The target was a response regulator receiver protein from Hymenobacter, possibly just one domain of it. The site was an exposed edge strand and the helices on either side, approached by a 94-residue minibinder.

Target sequence: MDTLIIDDNPTGIFLTTRLLRREGQPADVITAFVSPVEAVAFFRQQVLTGPLPQLVLLDLNMPLLSGWDVLDALKPLEAHLLDRCVFYVLTSSLAPADAARARQYPLVAGVLHKPLDGAKIQAMHARLQQTRPT

Starting binder: MKNYRIFVYSEDGEGIVYMIVPKDMDLSDEEIKEIASGAGIDEEIVKEVVGEEEYEKFFYMDEEYNVLTAEADTLEDAIKVVELMKKVNEYLNQ

All structures and binding outcomes here were computational predictions from modelled interfaces, and none was measured. Each step was compared with the parent sequence, meaning the best design up to then. Residues belong to the binder unless marked as the target's.

Step 1, Tyr4His/Ile20Lys, was strongly disfavored by the calculation. Tyr4 had hydrogen-bonded to target Glu38, while Ile20, on the binder's second strand, paired its backbone with target Ala32 and rested on target Phe33. The variant could not be placed reliably. A charge against that ring or the shorter reach of histidine could have been responsible.

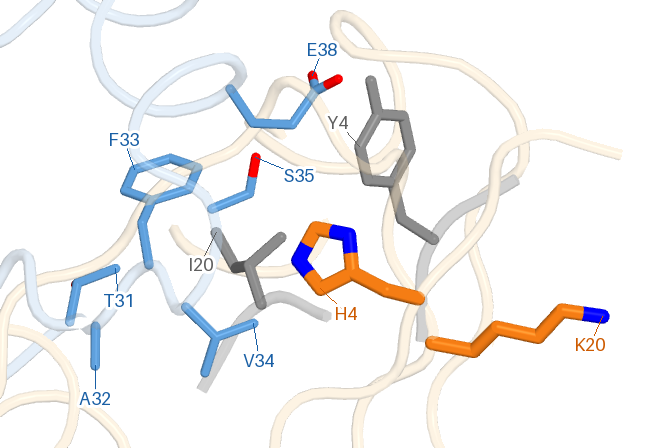
Ile20Lys and Tyr4His overlaid on the parent pose near target Phe33 and Glu38, with old side chains gray, new ones orange and target residues blue. Here and below, any dashes link polar atoms that lie close in one sampled model; the discussion ignores those that don't recur across predictions.

Step 2, Gly15Thr/Leu75Ile, left predicted binding about the same, and the parent sequence stayed. Thr15, in a loop, gained contact with target Arg21 and Ile30. On helix 4, Ile75 kept target Phe33 and Phe42 but lost target Ala41, suggesting that this aromatic patch tolerated a similar aliphatic side chain.

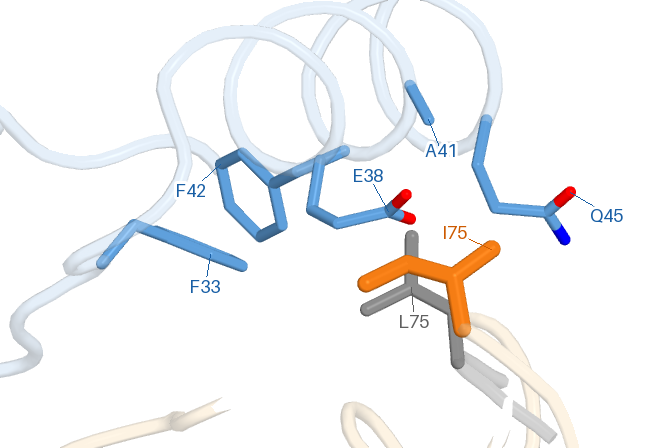
Leu75Ile beside target Phe33, Ala41 and Phe42.

Step 3, Glu14Asp/Val21Arg, was predicted to weaken binding. Asp14 moved closer against target Arg21, but Arg21 of the binder found no lasting partner, whereas valine had touched target Val34. Val17 and Met19 also lost hydrophobic contacts, so the strand probably sat less snugly.

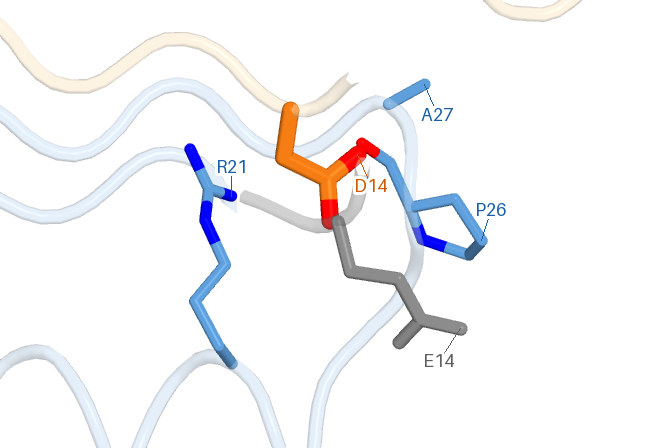
Glu14Asp near target Arg21 and Pro26.

Step 4, Leu27Met/Leu75Tyr/Val82Gln, made the design far less likely to bind, by the model. No dependable pose emerged. Leu27 and Val82 had only grazed the target, while Leu75 had nestled among target Phe33, Ala41 and Phe42. Crowding by tyrosine was a plausible cause, though it was not tested alone.

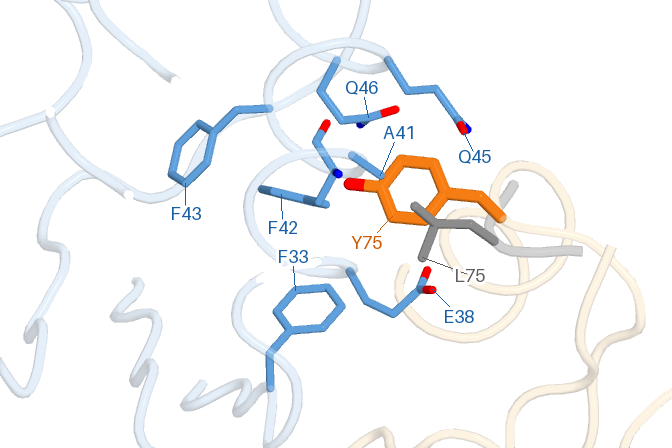
Leu75Tyr overlaid on the parent pose by target Phe33, Ala41 and Phe42.

Step 5, Pro22Met/Gly38Asn, was favored by the calculation and became the parent sequence. At the end of the second strand, Pro22 had touched target Ser35, and the longer methionine lay against target Glu38 instead. Asn38, in helix 1, just reached target Arg18, while Lys86 lost its salt bridge to target Asp2. Replacing proline in a strand or glycine in a helix can steady the backbone, so either mutation might have helped.

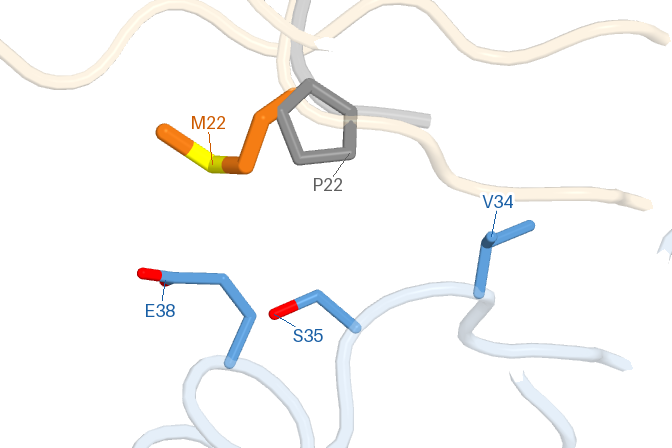
Pro22Met near target Ser35 and Glu38.

Step 6, Met22His/Ile35Tyr/Ile79Thr, was predicted to weaken binding. His22 and Tyr35 kept their predecessors' partners, target Glu38 and Phe14 respectively. Thr79, smaller and more polar than isoleucine, left target Phe42 and Gln46 for target Pro51. Tyr18 also lost its backbone pairing with target Ala32, and new contacts around target Arg21 apparently did not compensate.

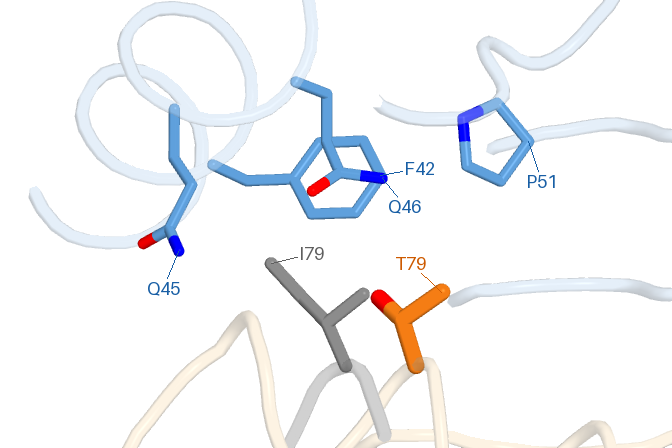
Ile79Thr among target Phe42, Gln46 and Pro51.

Step 7, Tyr9Met/Glu14Gly, made no clear difference to the calculation and was not kept. On the first strand, Met9 gave up the tyrosine's contact with target Phe14, and Glu11 lost a salt bridge to target Arg18. Position 14 stayed at the fringe of the site. The contacts did not explain why these losses cost so little.

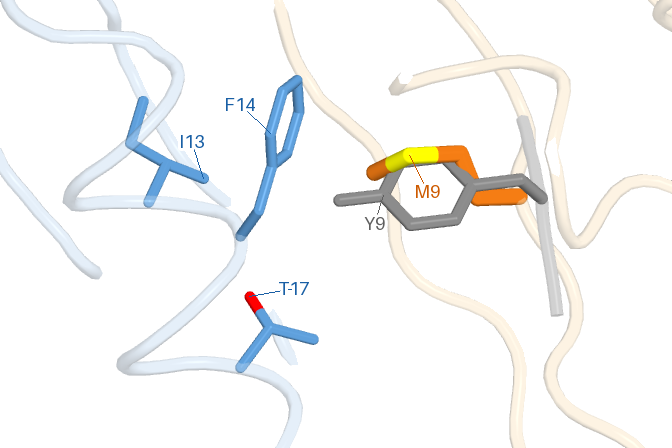
Tyr9Met near target Phe14 and Thr17.

Step 8, Glu14Gly/Ile16Phe/Val67Ile, was predicted to strengthen binding, and all three mutations were carried forward. Their direct contacts were sparse: Gly14 brushed target Arg21 and Pro26, Phe16 grazed target Ile30 without the backbone hydrogen bond Ile16 had made to target Arg21, and position 67 stayed off the interface. Elsewhere, Tyr9 gained a hydrogen bond to target Thr17 and Met25 reached target Pro10. The benefit may have come from the binder settling differently.

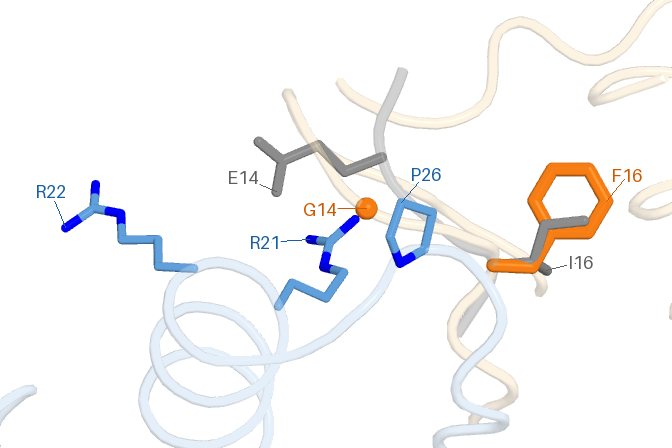
Ile16Phe and Glu14Gly near target Arg21, Arg22 and Pro26.

Step 9, Ile20Phe/Glu34Gln, was disfavored by the calculation. Ile20 had paired its backbone with target Ala32 and Val34 and lain on target Phe33. Phenylalanine lost all of that and contacted target Ile13 and Phe14, suggesting a disturbed strand pairing. In helix 1, neutral Gln34 still touched target Phe14 but could not keep the salt bridge to target Arg18.

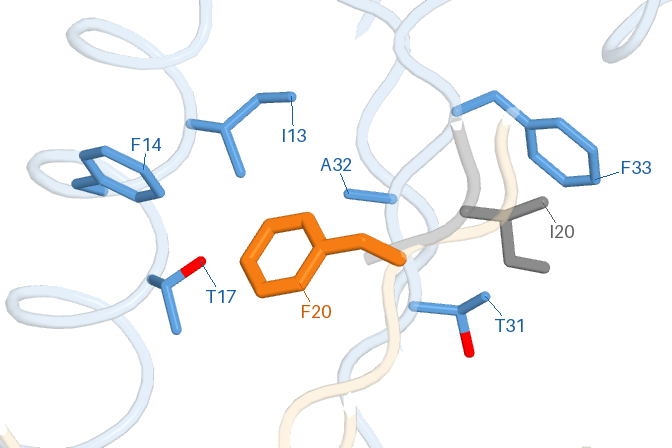
Ile20Phe among target Ile13, Phe14, Ala32 and Phe33.

With Glu34Trp/Leu75Asn in step 10, binding became much less likely, by the model. The complex had no trustworthy arrangement. Tryptophan removed the charge that had paired with target Arg18, and asparagine put a polar amide where leucine had covered target Phe33 and Phe42. Either loss could have mattered.

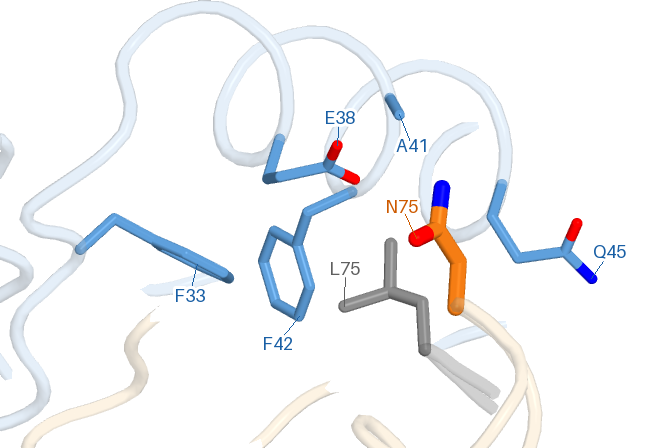
Leu75Asn by target Phe33, Ala41 and Phe42.

Step 11, Tyr4Asn/Met19Ser, was predicted to weaken binding sharply. Again the model could not settle on a pose. Met19 had spanned target Ile13, Phe14 and Val34, a greasy surface that serine was probably too small and polar to cover. Asparagine may also have fallen short of target Glu38, the tyrosine's partner.

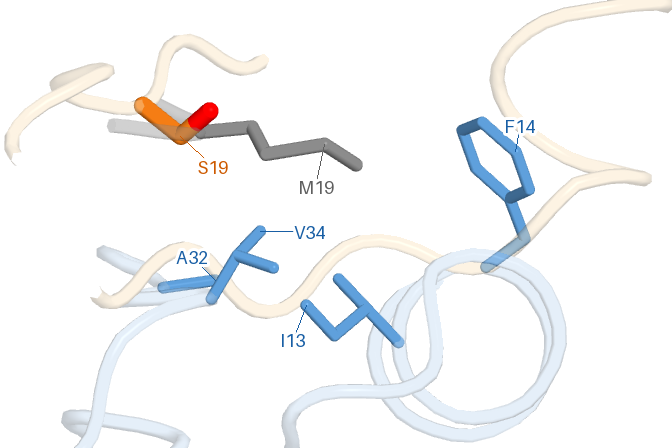
Met19Ser overlaid on the parent pose by target Ile13, Phe14 and Val34.

Step 12, Gly14Ala/Val17Lys/Tyr18Asp, was heavily disfavored by the calculation. Gly14 had been peripheral, but Val17 had rested on target Thr17 and Ile30. Tyr18 had covered target Val29 and Thr31 while pairing its backbone with target Ile30 and Ala32. Charges along this largely nonpolar seam may explain why no reliable pose was found.

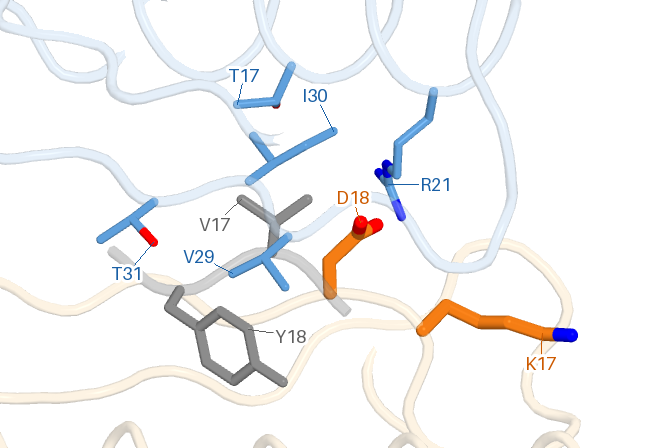
Tyr18Asp and Val17Lys overlaid on the parent pose near target Thr17, Val29, Ile30 and Thr31.

Step 13, Val17Ile/Glu31Ala/Lys86Tyr, left the design less likely to bind, by the model. Ile17 exchanged valine's side-chain contacts for backbone pairing with target Ile30, and the shorter Ala31 kept target Phe14 but lost target Pro10. Tyr86 held target Val29 and added target Pro51. Helix 4 gained other contacts too, but Tyr9 let go of target Phe14 and Thr17, so gains on one flank seemed to come at the other's expense.

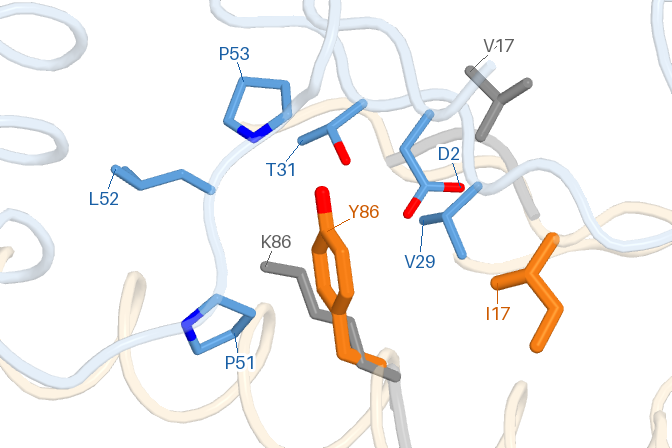
Val17Ile and Lys86Tyr, with the old binder overlaid on the new pose, near target Val29, Thr31 and Pro51.

Step 14, Val8Ile/Met25Lys, was strongly favored by the calculation and became the parent sequence. Position 8 had no steady target contact before or after, and Lys25 gave up the loop methionine's contacts with target Pro10 and Val34. Asn89 gained a hydrogen bond to the backbone of target Pro26, which hardly explained so large a change. Better internal packing or a more water-compatible loop were possible reasons.

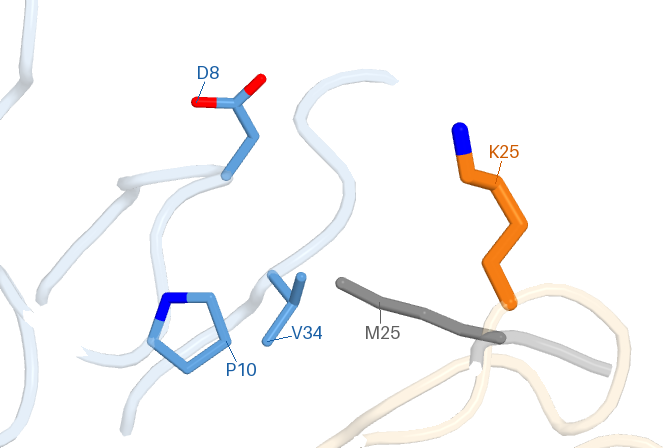
Met25Lys near target Asp8, Pro10 and Val34.

Step 15, Tyr9Asn/Val21Trp/Asn89Pro, was predicted to weaken binding greatly. The pose shifted, and Trp21 paired with target Ala32 and lay on target Phe33 and Phe42, where valine had only grazed target Val34. Asn9 lost target Phe14 and Thr17, and Pro89 touched target Ala27 but could not donate the hydrogen bond to target Pro26. The bulky ring may have pulled the strand out of register.

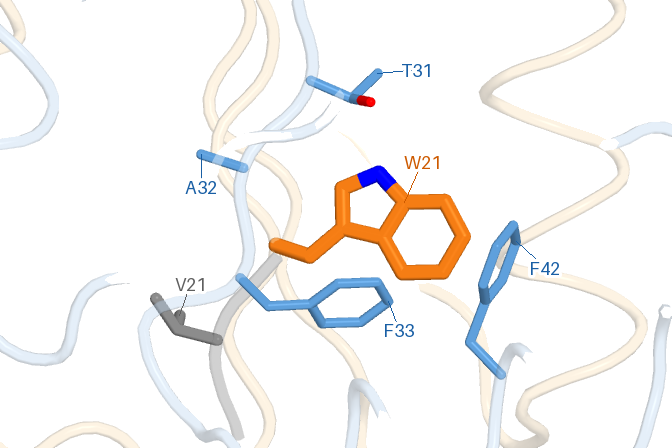
Val21Trp, with the old binder overlaid on the new pose, by target Ala32, Phe33 and Phe42.

Step 16, Ser37Glu/Asp73Glu, left the design about as likely to bind, by the model, and was not adopted. Neither position, one in helix 1 and one in a loop, held onto the target before or after, which fitted the lack of effect.

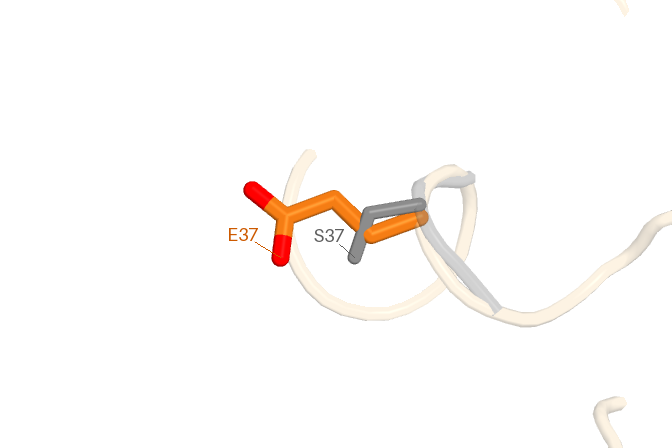
Ser37Glu, with no target residue close enough to be drawn.

Step 17, Tyr9Leu/Glu76Asp, was strongly disfavored by the calculation. Leu9 still touched target Phe14 but had no hydroxyl for target Thr17, and Glu11 slipped off target Arg18. Asp76 gained a hydrogen bond to target Gln45, which glutamate had only skimmed. The lost bond to target Thr17 may have mattered, but methionine at position 9 had been tolerated in an earlier parent sequence, so the cause remained uncertain.

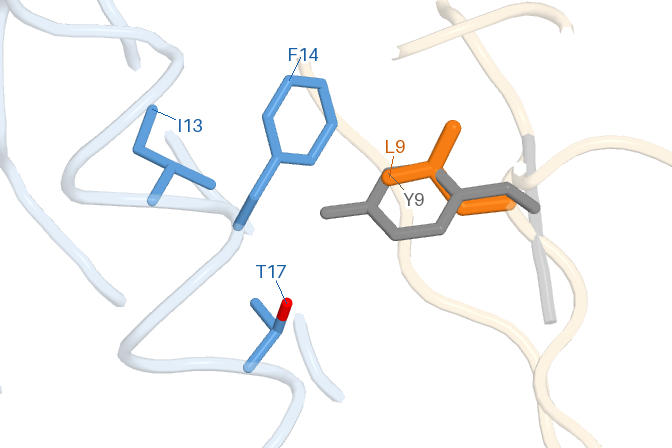
Tyr9Leu by target Ile13, Phe14 and Thr17.

Step 18, Ile20Leu/Ile79Val, made binding far less likely, by the model. The pose shifted: Leu20 touched target Ile13, Ala32 and Val34, but lost isoleucine's backbone pairing and its contacts with target Thr31 and Phe33. Val79 kept target Phe42 but lost target Gln46. Isoleucine's beta-branching suits strands, so even leucine may have been a poor substitute here.

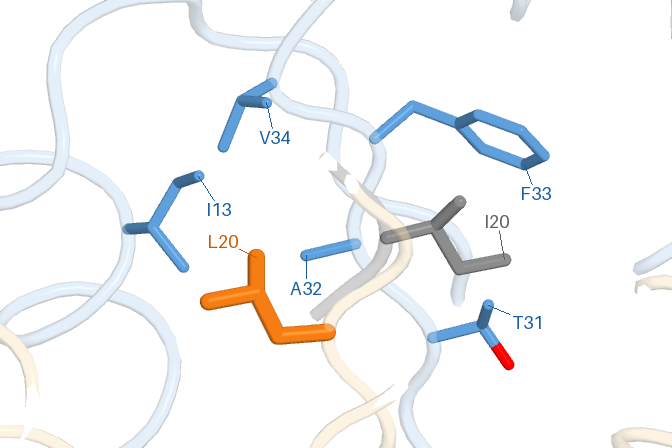
Ile20Leu among target Ile13, Ala32, Phe33 and Val34.

Step 19, Met19Glu/Glu76Arg/Ile79Gln, was predicted to weaken binding severely. No credible pose remained. Glu76 had been marginal, but Met19 had covered target Ile13, Phe14 and Val34, and Ile79 had lain on target Phe42 and Gln46. Polar replacements probably suited neither patch.

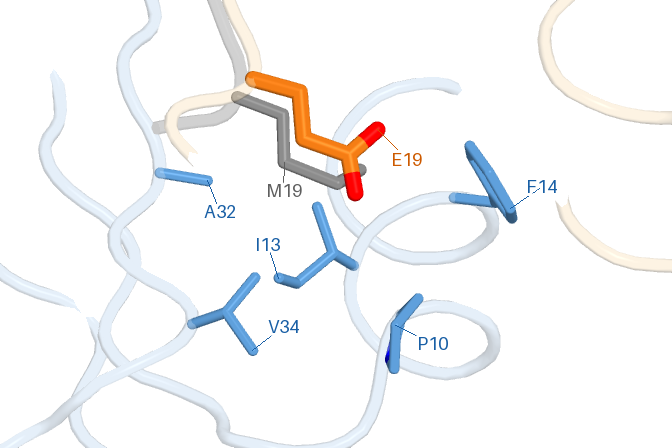
Met19Glu overlaid on the parent pose by target Ile13, Phe14 and Val34.

The best design came from step 14 and carried Val8Ile/Glu14Gly/Ile16Phe/Pro22Met/Met25Lys/Gly38Asn/Val67Ile. The calculation favored it greatly over the start, and its interface was modelled with confidence.

Final binder: MKNYRIFIYSEDGGGFVYMIVMKDKDLSDEEIKEIASNAGIDEEIVKEVVGEEEYEKFFYMDEEYNILTAEADTLEDAIKVVELMKKVNEYLNQ

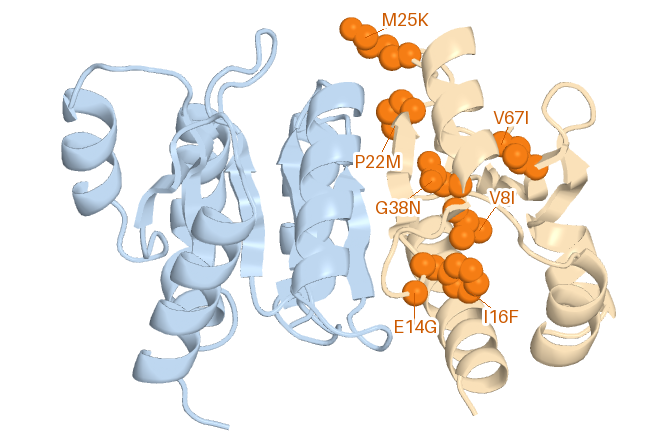
The final complex, with the target pale blue, the binder pale orange and side chains that differ from the start as orange spheres.

Overall, the predictions favored a binder strand pairing with target Ile30, Ala32 and Val34 through the backbones of Tyr18 and Ile20. Its side chains were hydrophobic or aromatic: Val17 on target Thr17 and Ile30, Tyr18 on target Val29 and Thr31, Met19 on target Ile13, Phe14 and Val34, and beta-branched Ile20 on target Phe33. On one flank, they favored medium-sized aliphatic residues at 75 and 79 over target Phe33 and Phe42. On the other, Tyr9, Glu31, Glu34 and Ile35 surrounded target Phe14. Polar contacts lined the rim, with Tyr4 on target Glu38, Tyr9 on target Thr17, and Glu11 and Glu34 on target Arg18.

Since mutations always came in groups, the advice for any single position is an inference. The predictions argued against charged or small polar residues at 17 to 20, bulky ones at 21 or 75, polar ones at 75 or 79, shortening Tyr4, and even conservative swaps of Ile20. The favored changes came at the edges of the interface or away from it, with residues 17 to 21 of the central strand left intact.